# Fitting a nanobody to a GreA/GreB family elongation factor

How does a binder grip a surface that is both oily and charged? The site on this GreA/GreB family elongation factor from Oligoflexus is mostly helical, with leucines and isoleucines beside glutamates, lysine and arginine. Burying the nonpolar side chains can stabilize a complex, but a charge that loses its water needs a new partner.

The target sequence is: MKTVTQFQDIKTEQRIEMITDQDLKRVLSFLRGDCRDISIVEMWEEKIEKAEIIMQDEAPPDLVTMNSIIRCGDSNFTLVFPREADIDQGRISILAPLGMALLGARVGQTISWQARDGQMRALVIDSISYQPEASGDWHL

The starting binder, a 115-residue nanobody, is: EVQLVESGGGLVQTGDSLRLSCAASGSVEGVFASAWFRQAPGKQRELVARVFMSGRIKYADFAKVRFTISRDTAKQTVYLQMSSLRPEDTAVYYCAVLVDATQYWGQGTQVTVSS

Folding the sequences together gives this model.
Amino acid sequence: MKTVTQFQDIKTEQRIEMITDQDLKRVLSFLRGDCRDISIVEMWEEKIEKAEIIMQDEAPPDLVTMNSIIRCGDSNFTLVFPREADIDQGRISILAPLGMALLGARVGQTISWQARDGQMRALVIDSISYQPEASGDWHL
Amino acid sequence: EVQLVESGGGLVQTGDSLRLSCAASGSVEGVFASAWFRQAPGKQRELVARVFMSGRIKYADFAKVRFTISRDTAKQTVYLQMSSLRPEDTAVYYCAVLVDATQYWGQGTQVTVSS
Repeated sequence: MKTVTQFQDIKTEQRIEMITDQDLKRVLSFLRGDCRDISIVEMWEEKIEKAEIIMQDEAPPDLVTMNSIIRCGDSNFTLVFPREADIDQGRISILAPLGMALLGARVGQTISWQARDGQMRALVIDSISYQPEASGDWHL
Repeated sequence: EVQLVESGGGLVQTGDSLRLSCAASGSVEGVFASAWFRQAPGKQRELVARVFMSGRIKYADFAKVRFTISRDTAKQTVYLQMSSLRPEDTAVYYCAVLVDATQYWGQGTQVTVSS
């Protein structure tokens, strides 16, 4: 198995987030072409530096990937690209702080983010009801 | 396909400066980050400096004052300027780039700093 984790700063490792190679390619394509906000690009750079990159077919079924549907308490979220975002329907943009925190997390993990009102929020990922990789939807 | 060629290493004395270069050939569309790593005999490879697609730069603590990473995107080249070299900087220095999800490595260039 080929790994690209050599960019990681292992001195501060606490928990390694995983990102599939397919999701990384799609995120990087978006950041290069469609995202003009340098602060969002920099937040993604920090996240990717700390992540372990895995092959799509090696994604464990409890890993949050793009287009996954995630249950957290009474809420369901779908992780999507910005054009597909609809906060009222739980479709969370990858550019939103919650979306960035969700990508690469595992079932049972507590994630945290700063909401738009400045308050720190946290939630526990209870389950993934749909993951494209586990469902054989590799073309998404 | 990306191939990386490092140059600029050699034998120098304590206090000297060196400039390492890493030239990329092939398609570098989609470069996320370019970096220098080093590995001394018997030690783990360690990050020296990284420059991201945004231009943001990160240095290892030992490099913050004495080393400078820079890039020339038109020439597809990344540089490491090393100043005030010490014997503990002796290592093989490797260039690395992350293009999409694939990390590419150069073959390394030896830097030896004598007392």

All structures here are predicted, and the effect of each mutation is inferred from the modelled interface rather than measured. Numbering runs sequentially along each chain, not by an antibody scheme. Every mutation is in the binder, and each candidate is built on and compared with the baseline, the best design so far.

## The CDR1 and CDR3 contacts

The binder's Phe32, in CDR1, rests against target Leu28, Glu45 and Ile48. Can F32K trade that ring for a positive charge? The candidate ranks far lower, with no reliable pose. Although lysine could pair with the glutamate, it probably serves the two nonpolar neighbours poorly.

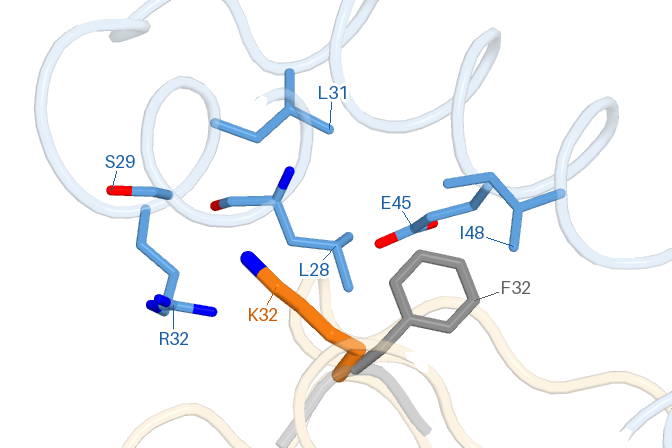
F32K laid onto the baseline pose near target Leu28, Glu45 and Ile48, with the old side chain gray, the new one orange and target residues blue. Here and below, any dashes link polar atoms that lie close in one sampled model; only those that persist from model to model count as bonds in the text.

In CDR3, Ala101 touches target Asp21, Leu24 and Lys25. What does the much larger side chain of A101Y do here? It is predicted to be very harmful, and the binder finds no convincing position. A space that suits a methyl group may be too tight for a ring.

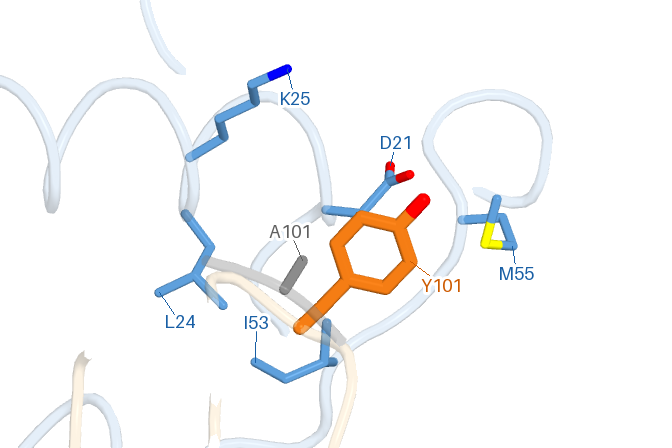
A101Y beside target Asp21, Leu24 and Lys25.

What if F32S removes the ring from target Leu28, Glu45 and Ile48, while D100E lengthens the acid that touches target Lys25 and forms a salt bridge with target Arg32? The predicted effect is strongly negative, and the pose becomes uncertain. Lost nonpolar packing is a plausible cause, but the two mutations cannot be separated.

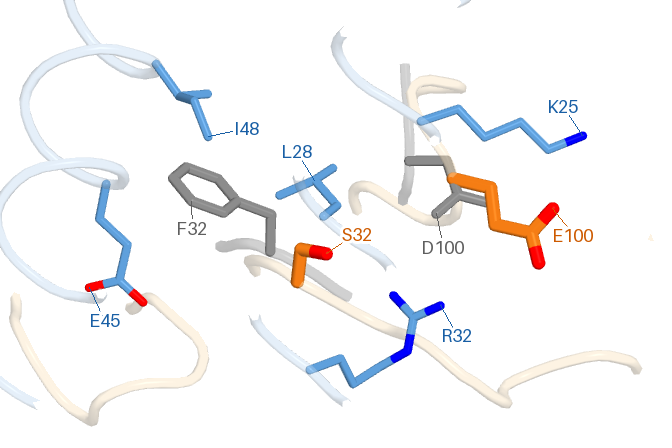
F32S and D100E near target Lys25, Leu28, Arg32, Glu45 and Ile48.

## CDR2 and its neighbouring loops

Ser54 in CDR2 hydrogen-bonds to target Glu45, while Leu98 in CDR3 lies against target Phe7 and Ile53. How do S54R and L98F fare together? The candidate ranks higher and becomes the baseline. Arg54 hydrogen-bonds to the backbone of target Leu31 and Cys35 and lies along target Ile38 and Val41, while Phe98 meets target Leu24.

The pose also shifts. Binder Gly30 gains a backbone hydrogen bond to target Arg32, and Lys58 gains a salt bridge to target Glu46. Meanwhile, binder Met53 and Asp100 let go of target Arg32, and Phe52 leaves target Glu49. Arginine's long stem and hydrogen-bonding tip plausibly suit its new surroundings, though neither mutation can take sole credit.

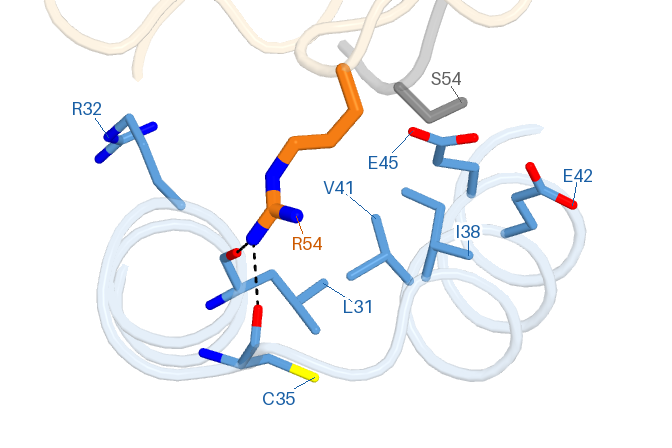
S54R among target Leu31, Cys35, Ile38, Val41 and Glu45.

Phe52 now contacts target Glu45, Arg56 lies against target Glu42 and forms salt bridges with Glu45 and Glu46, and Asp100 only grazes target Lys25. What follows from shrinking all three with F52N, R56G and D100S? The set is predicted to destabilize the complex greatly, leaving no dependable pose. The two CDR2 mutations are the likelier causes, since Asp100 has little contact to lose.

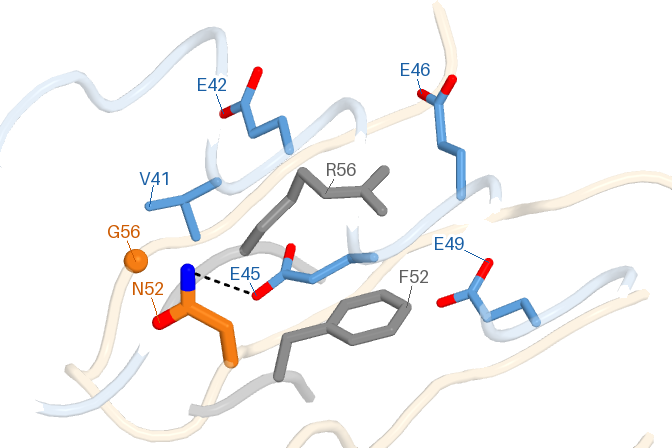
F52N and R56G near target Glu42, Glu45, Glu46 and Glu49.

Consider G30V, F32L and D100Y. They replace the glycine whose backbone bonds to target Arg32, the ring on target Leu28, Glu45 and Ile48, and the acid near target Lys25. How does this more nonpolar surface compare? It ranks far lower, without a trustworthy pose. Leucine may cover less than the ring, or the other two additions may crowd the interface.

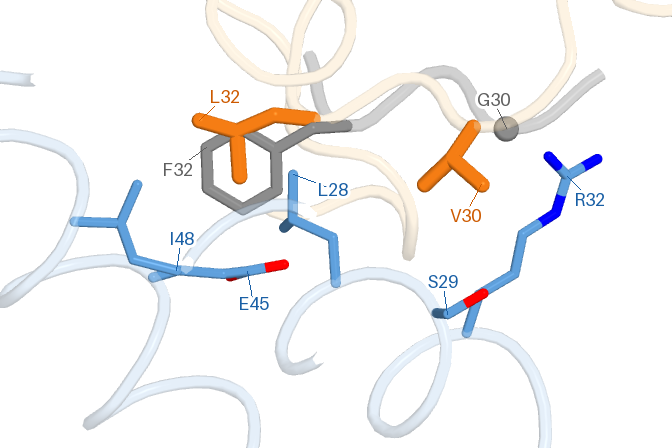
G30V and F32L near target Leu28, Arg32, Glu45 and Ile48.

G30E adds an acid at the backbone contact with target Arg32, and R56N neutralizes the residue facing target Glu42, Glu45 and Glu46. Is that a useful exchange of charges? It is predicted to weaken binding sharply, and no clear pose emerges. Asparagine is short and cannot form salt bridges, which may explain the result, although the new glutamate could contribute.

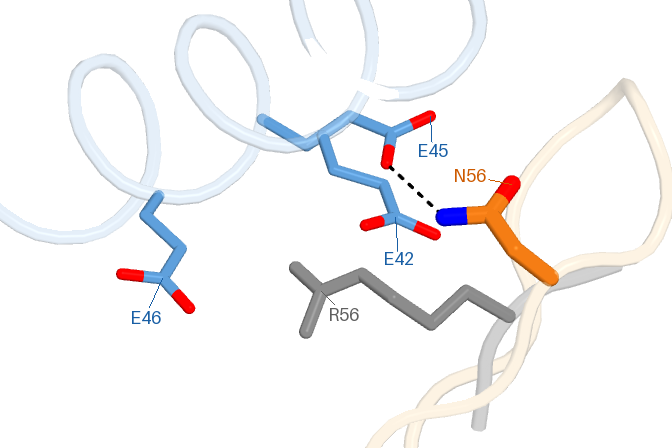
R56N facing target Glu42, Glu45 and Glu46.

## Around the target's Leu24 and Arg32

Binder Phe98 sits against target Leu24. What happens when F98Q puts a polar side chain there? The mutation is predicted to stabilize the complex and joins the baseline. Gln98 only brushes target Leu24, Ile48 and Ile53. Binder Ala101 loses touch with target Leu24, but Asp100 regains its salt bridge to target Arg32.

The ring is evidently dispensable, and a flexible side chain may let CDR3 settle more comfortably. This hints that S54R drives the earlier gain, without proving it.

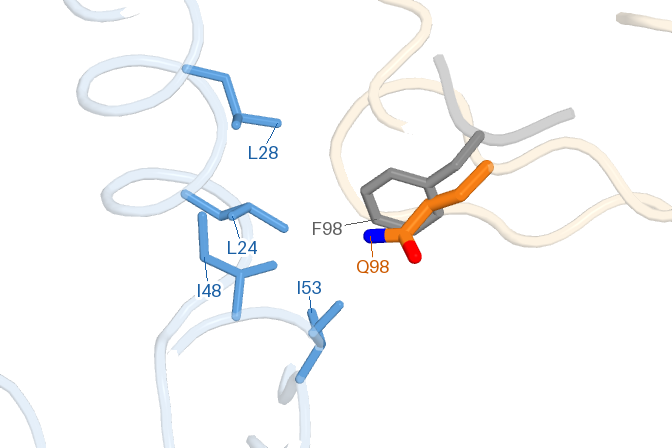
F98Q near target Leu24, Ile48 and Ile53.

How does the new baseline respond to F52S, R54L and D100S? These replace the ring on target Glu45, the arginine bonded to the backbone of target Leu31 and Cys35, and the acid paired with target Arg32. The predicted effect is heavily negative, with no well-defined pose. Leucine might still reach target Ile38 and Val41, but its side chain cannot donate hydrogen bonds. Any of the three losses could matter.

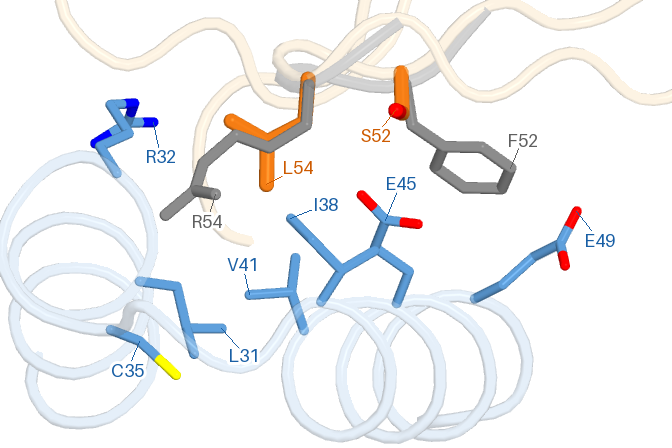
R54L and F52S laid onto the baseline pose near target Leu31, Cys35, Val41 and Glu45.

In CDR1, Glu29 and Ala33 make no lasting contact with the target, while Gly30 bonds through its backbone to target Arg32. What do E29S, G30N and A33S bring? The trio is predicted to be helpful, and all three carry forward. Asn30 keeps the hydrogen bond and also rests against target Arg32, while neither serine makes a steady contact. The added packing may explain the gain, but so might a change in loop shape or the removal of an acid.

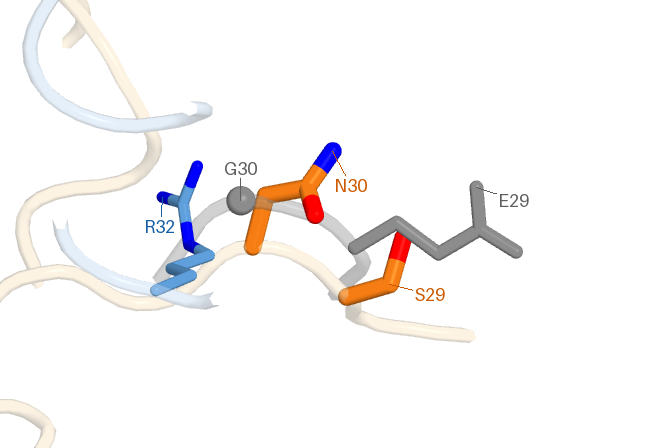
G30N and E29S with target Arg32.

## The target's glutamate patch

Binder Val31 lightly touches target Arg32, Asp100 pairs with that same residue, and Arg56 engages target Glu42, Glu45 and Glu46. Where do V31P, R56L and D100S leave the design? It ranks far lower and has no credible pose. Salt bridges are removed from two loops, and proline may also distort CDR1, so the cause is unresolved.

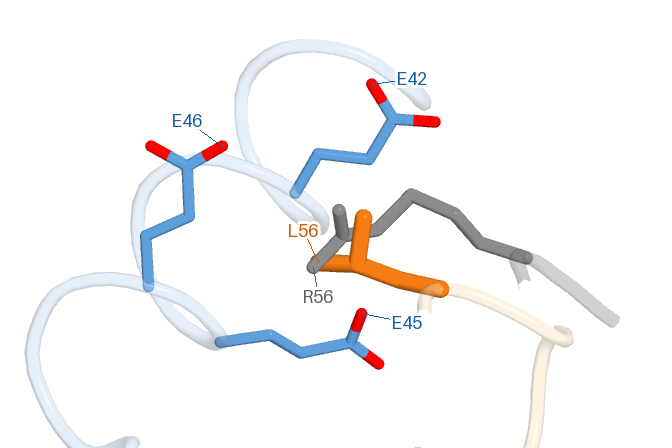
R56L beside target Glu42, Glu45 and Glu46.

N30G returns the residue packed against target Arg32 to glycine, and R56I offers a branched hydrocarbon in place of the salt bridges to target Glu45 and Glu46. What is the result? The pair is predicted to be severely harmful, and the pose is no longer reliable. Earlier baselines hold a pose with Gly30, so suspicion falls mainly on isoleucine, which cannot satisfy the glutamates.

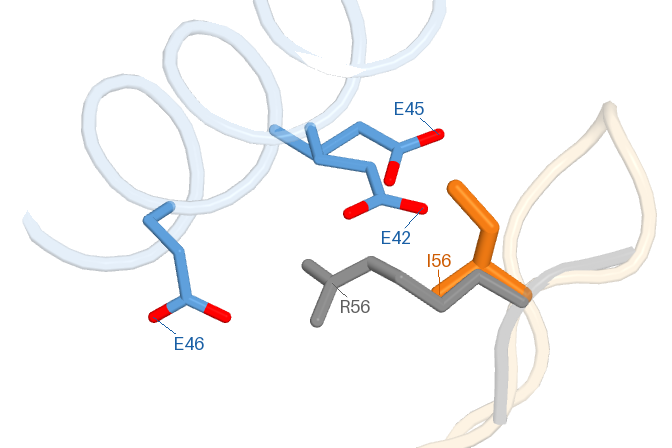
R56I laid onto the baseline pose beside target Glu42, Glu45 and Glu46.

What does R56E do alone, reversing the charge that faces target Glu42, Glu45 and Glu46? It is predicted to weaken binding greatly, with no convincing placement of the binder. Lost salt bridges and repulsion among the acids are the likely reasons. The neutral replacements at this position fit the same need for a positive charge, although each comes with other mutations.

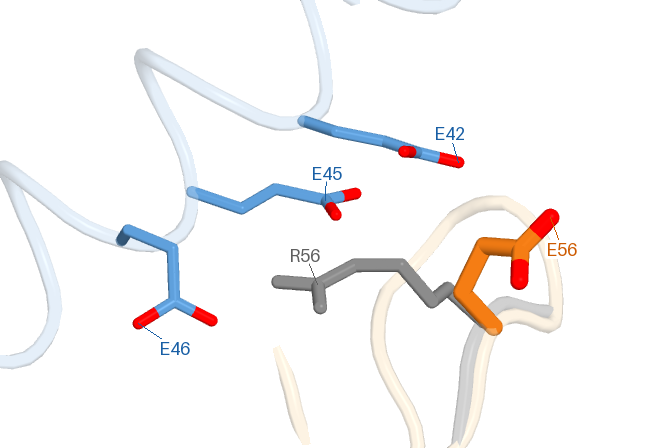
R56E laid onto the baseline pose among target Glu42, Glu45 and Glu46.

## Packing along CDR2

Binder Met53 lies against target Leu28 and Leu31. Does M53I, another nonpolar residue, fill the same role? The candidate ranks lower, though it keeps a pose. Ile53 of the binder contacts target Arg32 instead of the leucines, and that arginine loses both its hydrogen bond to Asn30 and its salt bridge to Asp100. Isoleucine branches close to the backbone and probably lacks methionine's reach and flexibility.

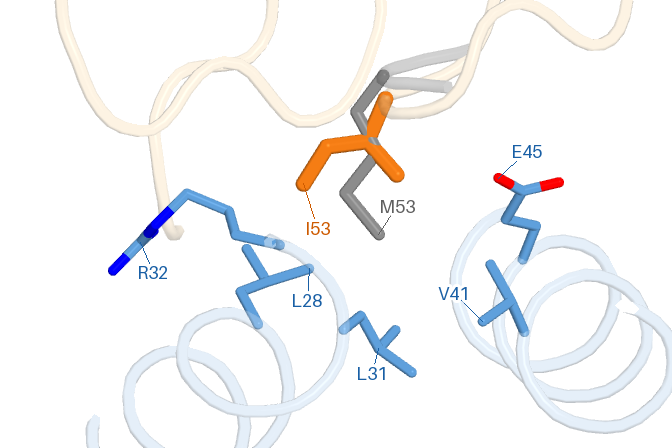
M53I near target Leu28, Leu31 and Arg32.

Asn30 contacts target Arg32, and Phe52 spans target Glu45 and Glu49. How do the aliphatic replacements N30L and F52V perform? They are predicted to destabilize the complex substantially, and the pose is uncertain. Valine may be too short to cover both glutamates, although the leucine's share of the effect is unknown.

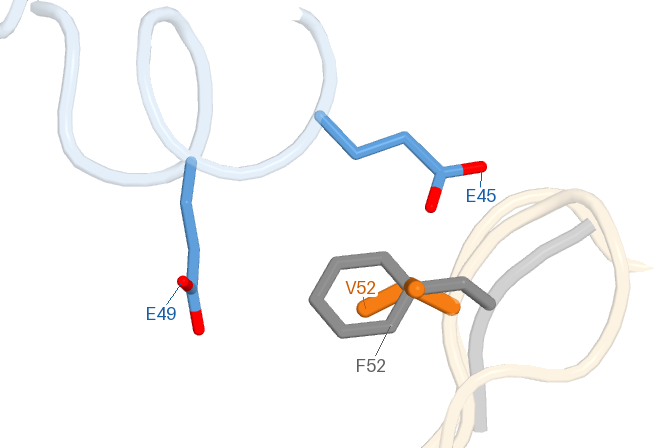
F52V beside target Glu45 and Glu49.

What about leucine at two sites, with F32L against target Leu28, Glu45 and Ile48, and R56L against target Glu42, Glu45 and Glu46? The combination ranks far lower and yields no dependable pose. Losing the Arg56 salt bridges could be enough, so this does not settle whether leucine alone could stand in for Phe32.

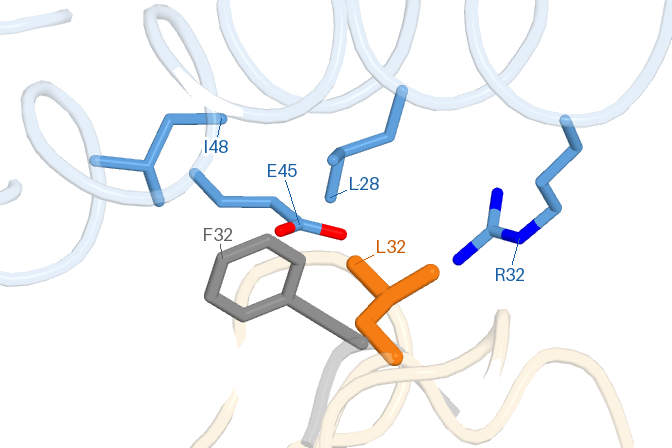
F32L laid onto the baseline pose near target Leu28, Glu45 and Ile48.

Phe52 covers target Glu45 and Glu49, while Arg54 touches target Val41 and bonds to the backbone of target Leu31 and Cys35. Can F52D and R54E put acids in their place? The predicted effect is strongly negative, with no settled pose. Aspartate would face like charges, and glutamate cannot donate arginine's hydrogen bonds, so both probably clash with the local chemistry.

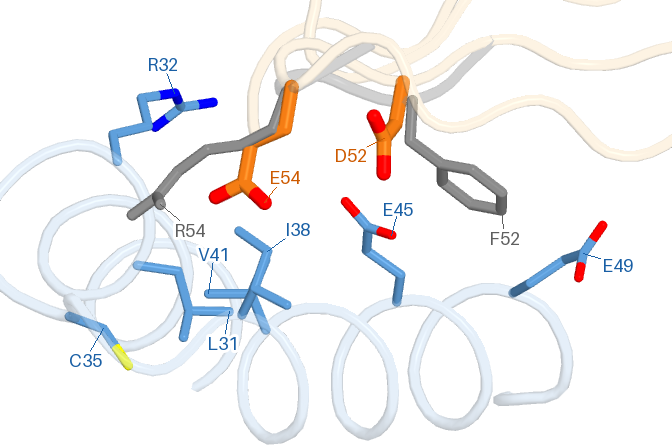
R54E and F52D laid onto the baseline pose near target Leu31, Cys35, Glu45 and Glu49.

Does F52L alone, which stays nonpolar, match the ring on target Glu45 and Glu49? It is predicted to weaken binding, and the baseline stands. Leu52 still touches both glutamates, and binder Phe32 gains contact with target Glu49, but binder Arg50 and Lys58 no longer pack against that residue. The broad ring may cover the glutamates' carbon stems better and help position its neighbours.

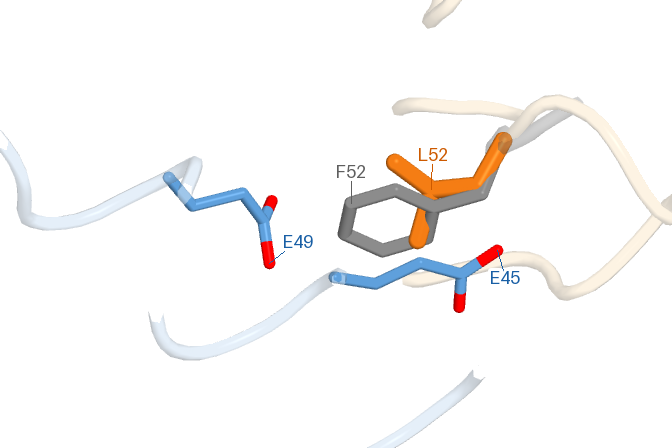
F52L against target Glu45 and Glu49.

## What this target wants from a binder

The best design carries E29S, G30N, A33S, S54R and L98Q, the last by way of phenylalanine. It ranks far higher than the start, and its interface is predicted with confidence.

Its sequence is: EVQLVESGGGLVQTGDSLRLSCAASGSVSNVFSSAWFRQAPGKQRELVARVFMRGRIKYADFAKVRFTISRDTAKQTVYLQMSSLRPEDTAVYYCAVQVDATQYWGQGTQVTVSS

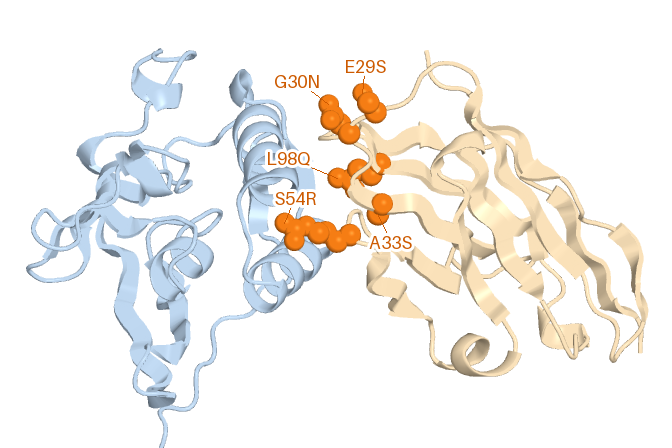
The final complex, with the target pale blue, the binder pale orange and side chains that differ from the start as orange spheres.

The predictions favor nonpolar side chains of particular shapes: binder Phe32 on target Leu28, Glu45 and Ile48, Phe52 across target Glu45 and Glu49, and flexible Met53 on target Leu28 and Leu31. Beside them, they favor long, positive side chains. Arg56 pairs with target Glu45 and Glu46, while Arg54 reaches the backbone of target Leu31 and Cys35. Arg50 and Lys58, never mutated here, add salt bridges to target Glu49, and Lys58 also reaches Glu46.

Target Arg32 is met by binder Asn30 and Asp100, though neither is tested alone. Elsewhere in CDR3, the predictions prefer glutamine to phenylalanine at position 98 and alanine to tyrosine at 101.

They argue against acids facing the glutamate patch, a positive charge in place of Phe32, and bulk at position 101. Even conservative swaps at binder positions 52 and 53 rank lower, suggesting that this target needs the right reach and shape as well as the right polarity.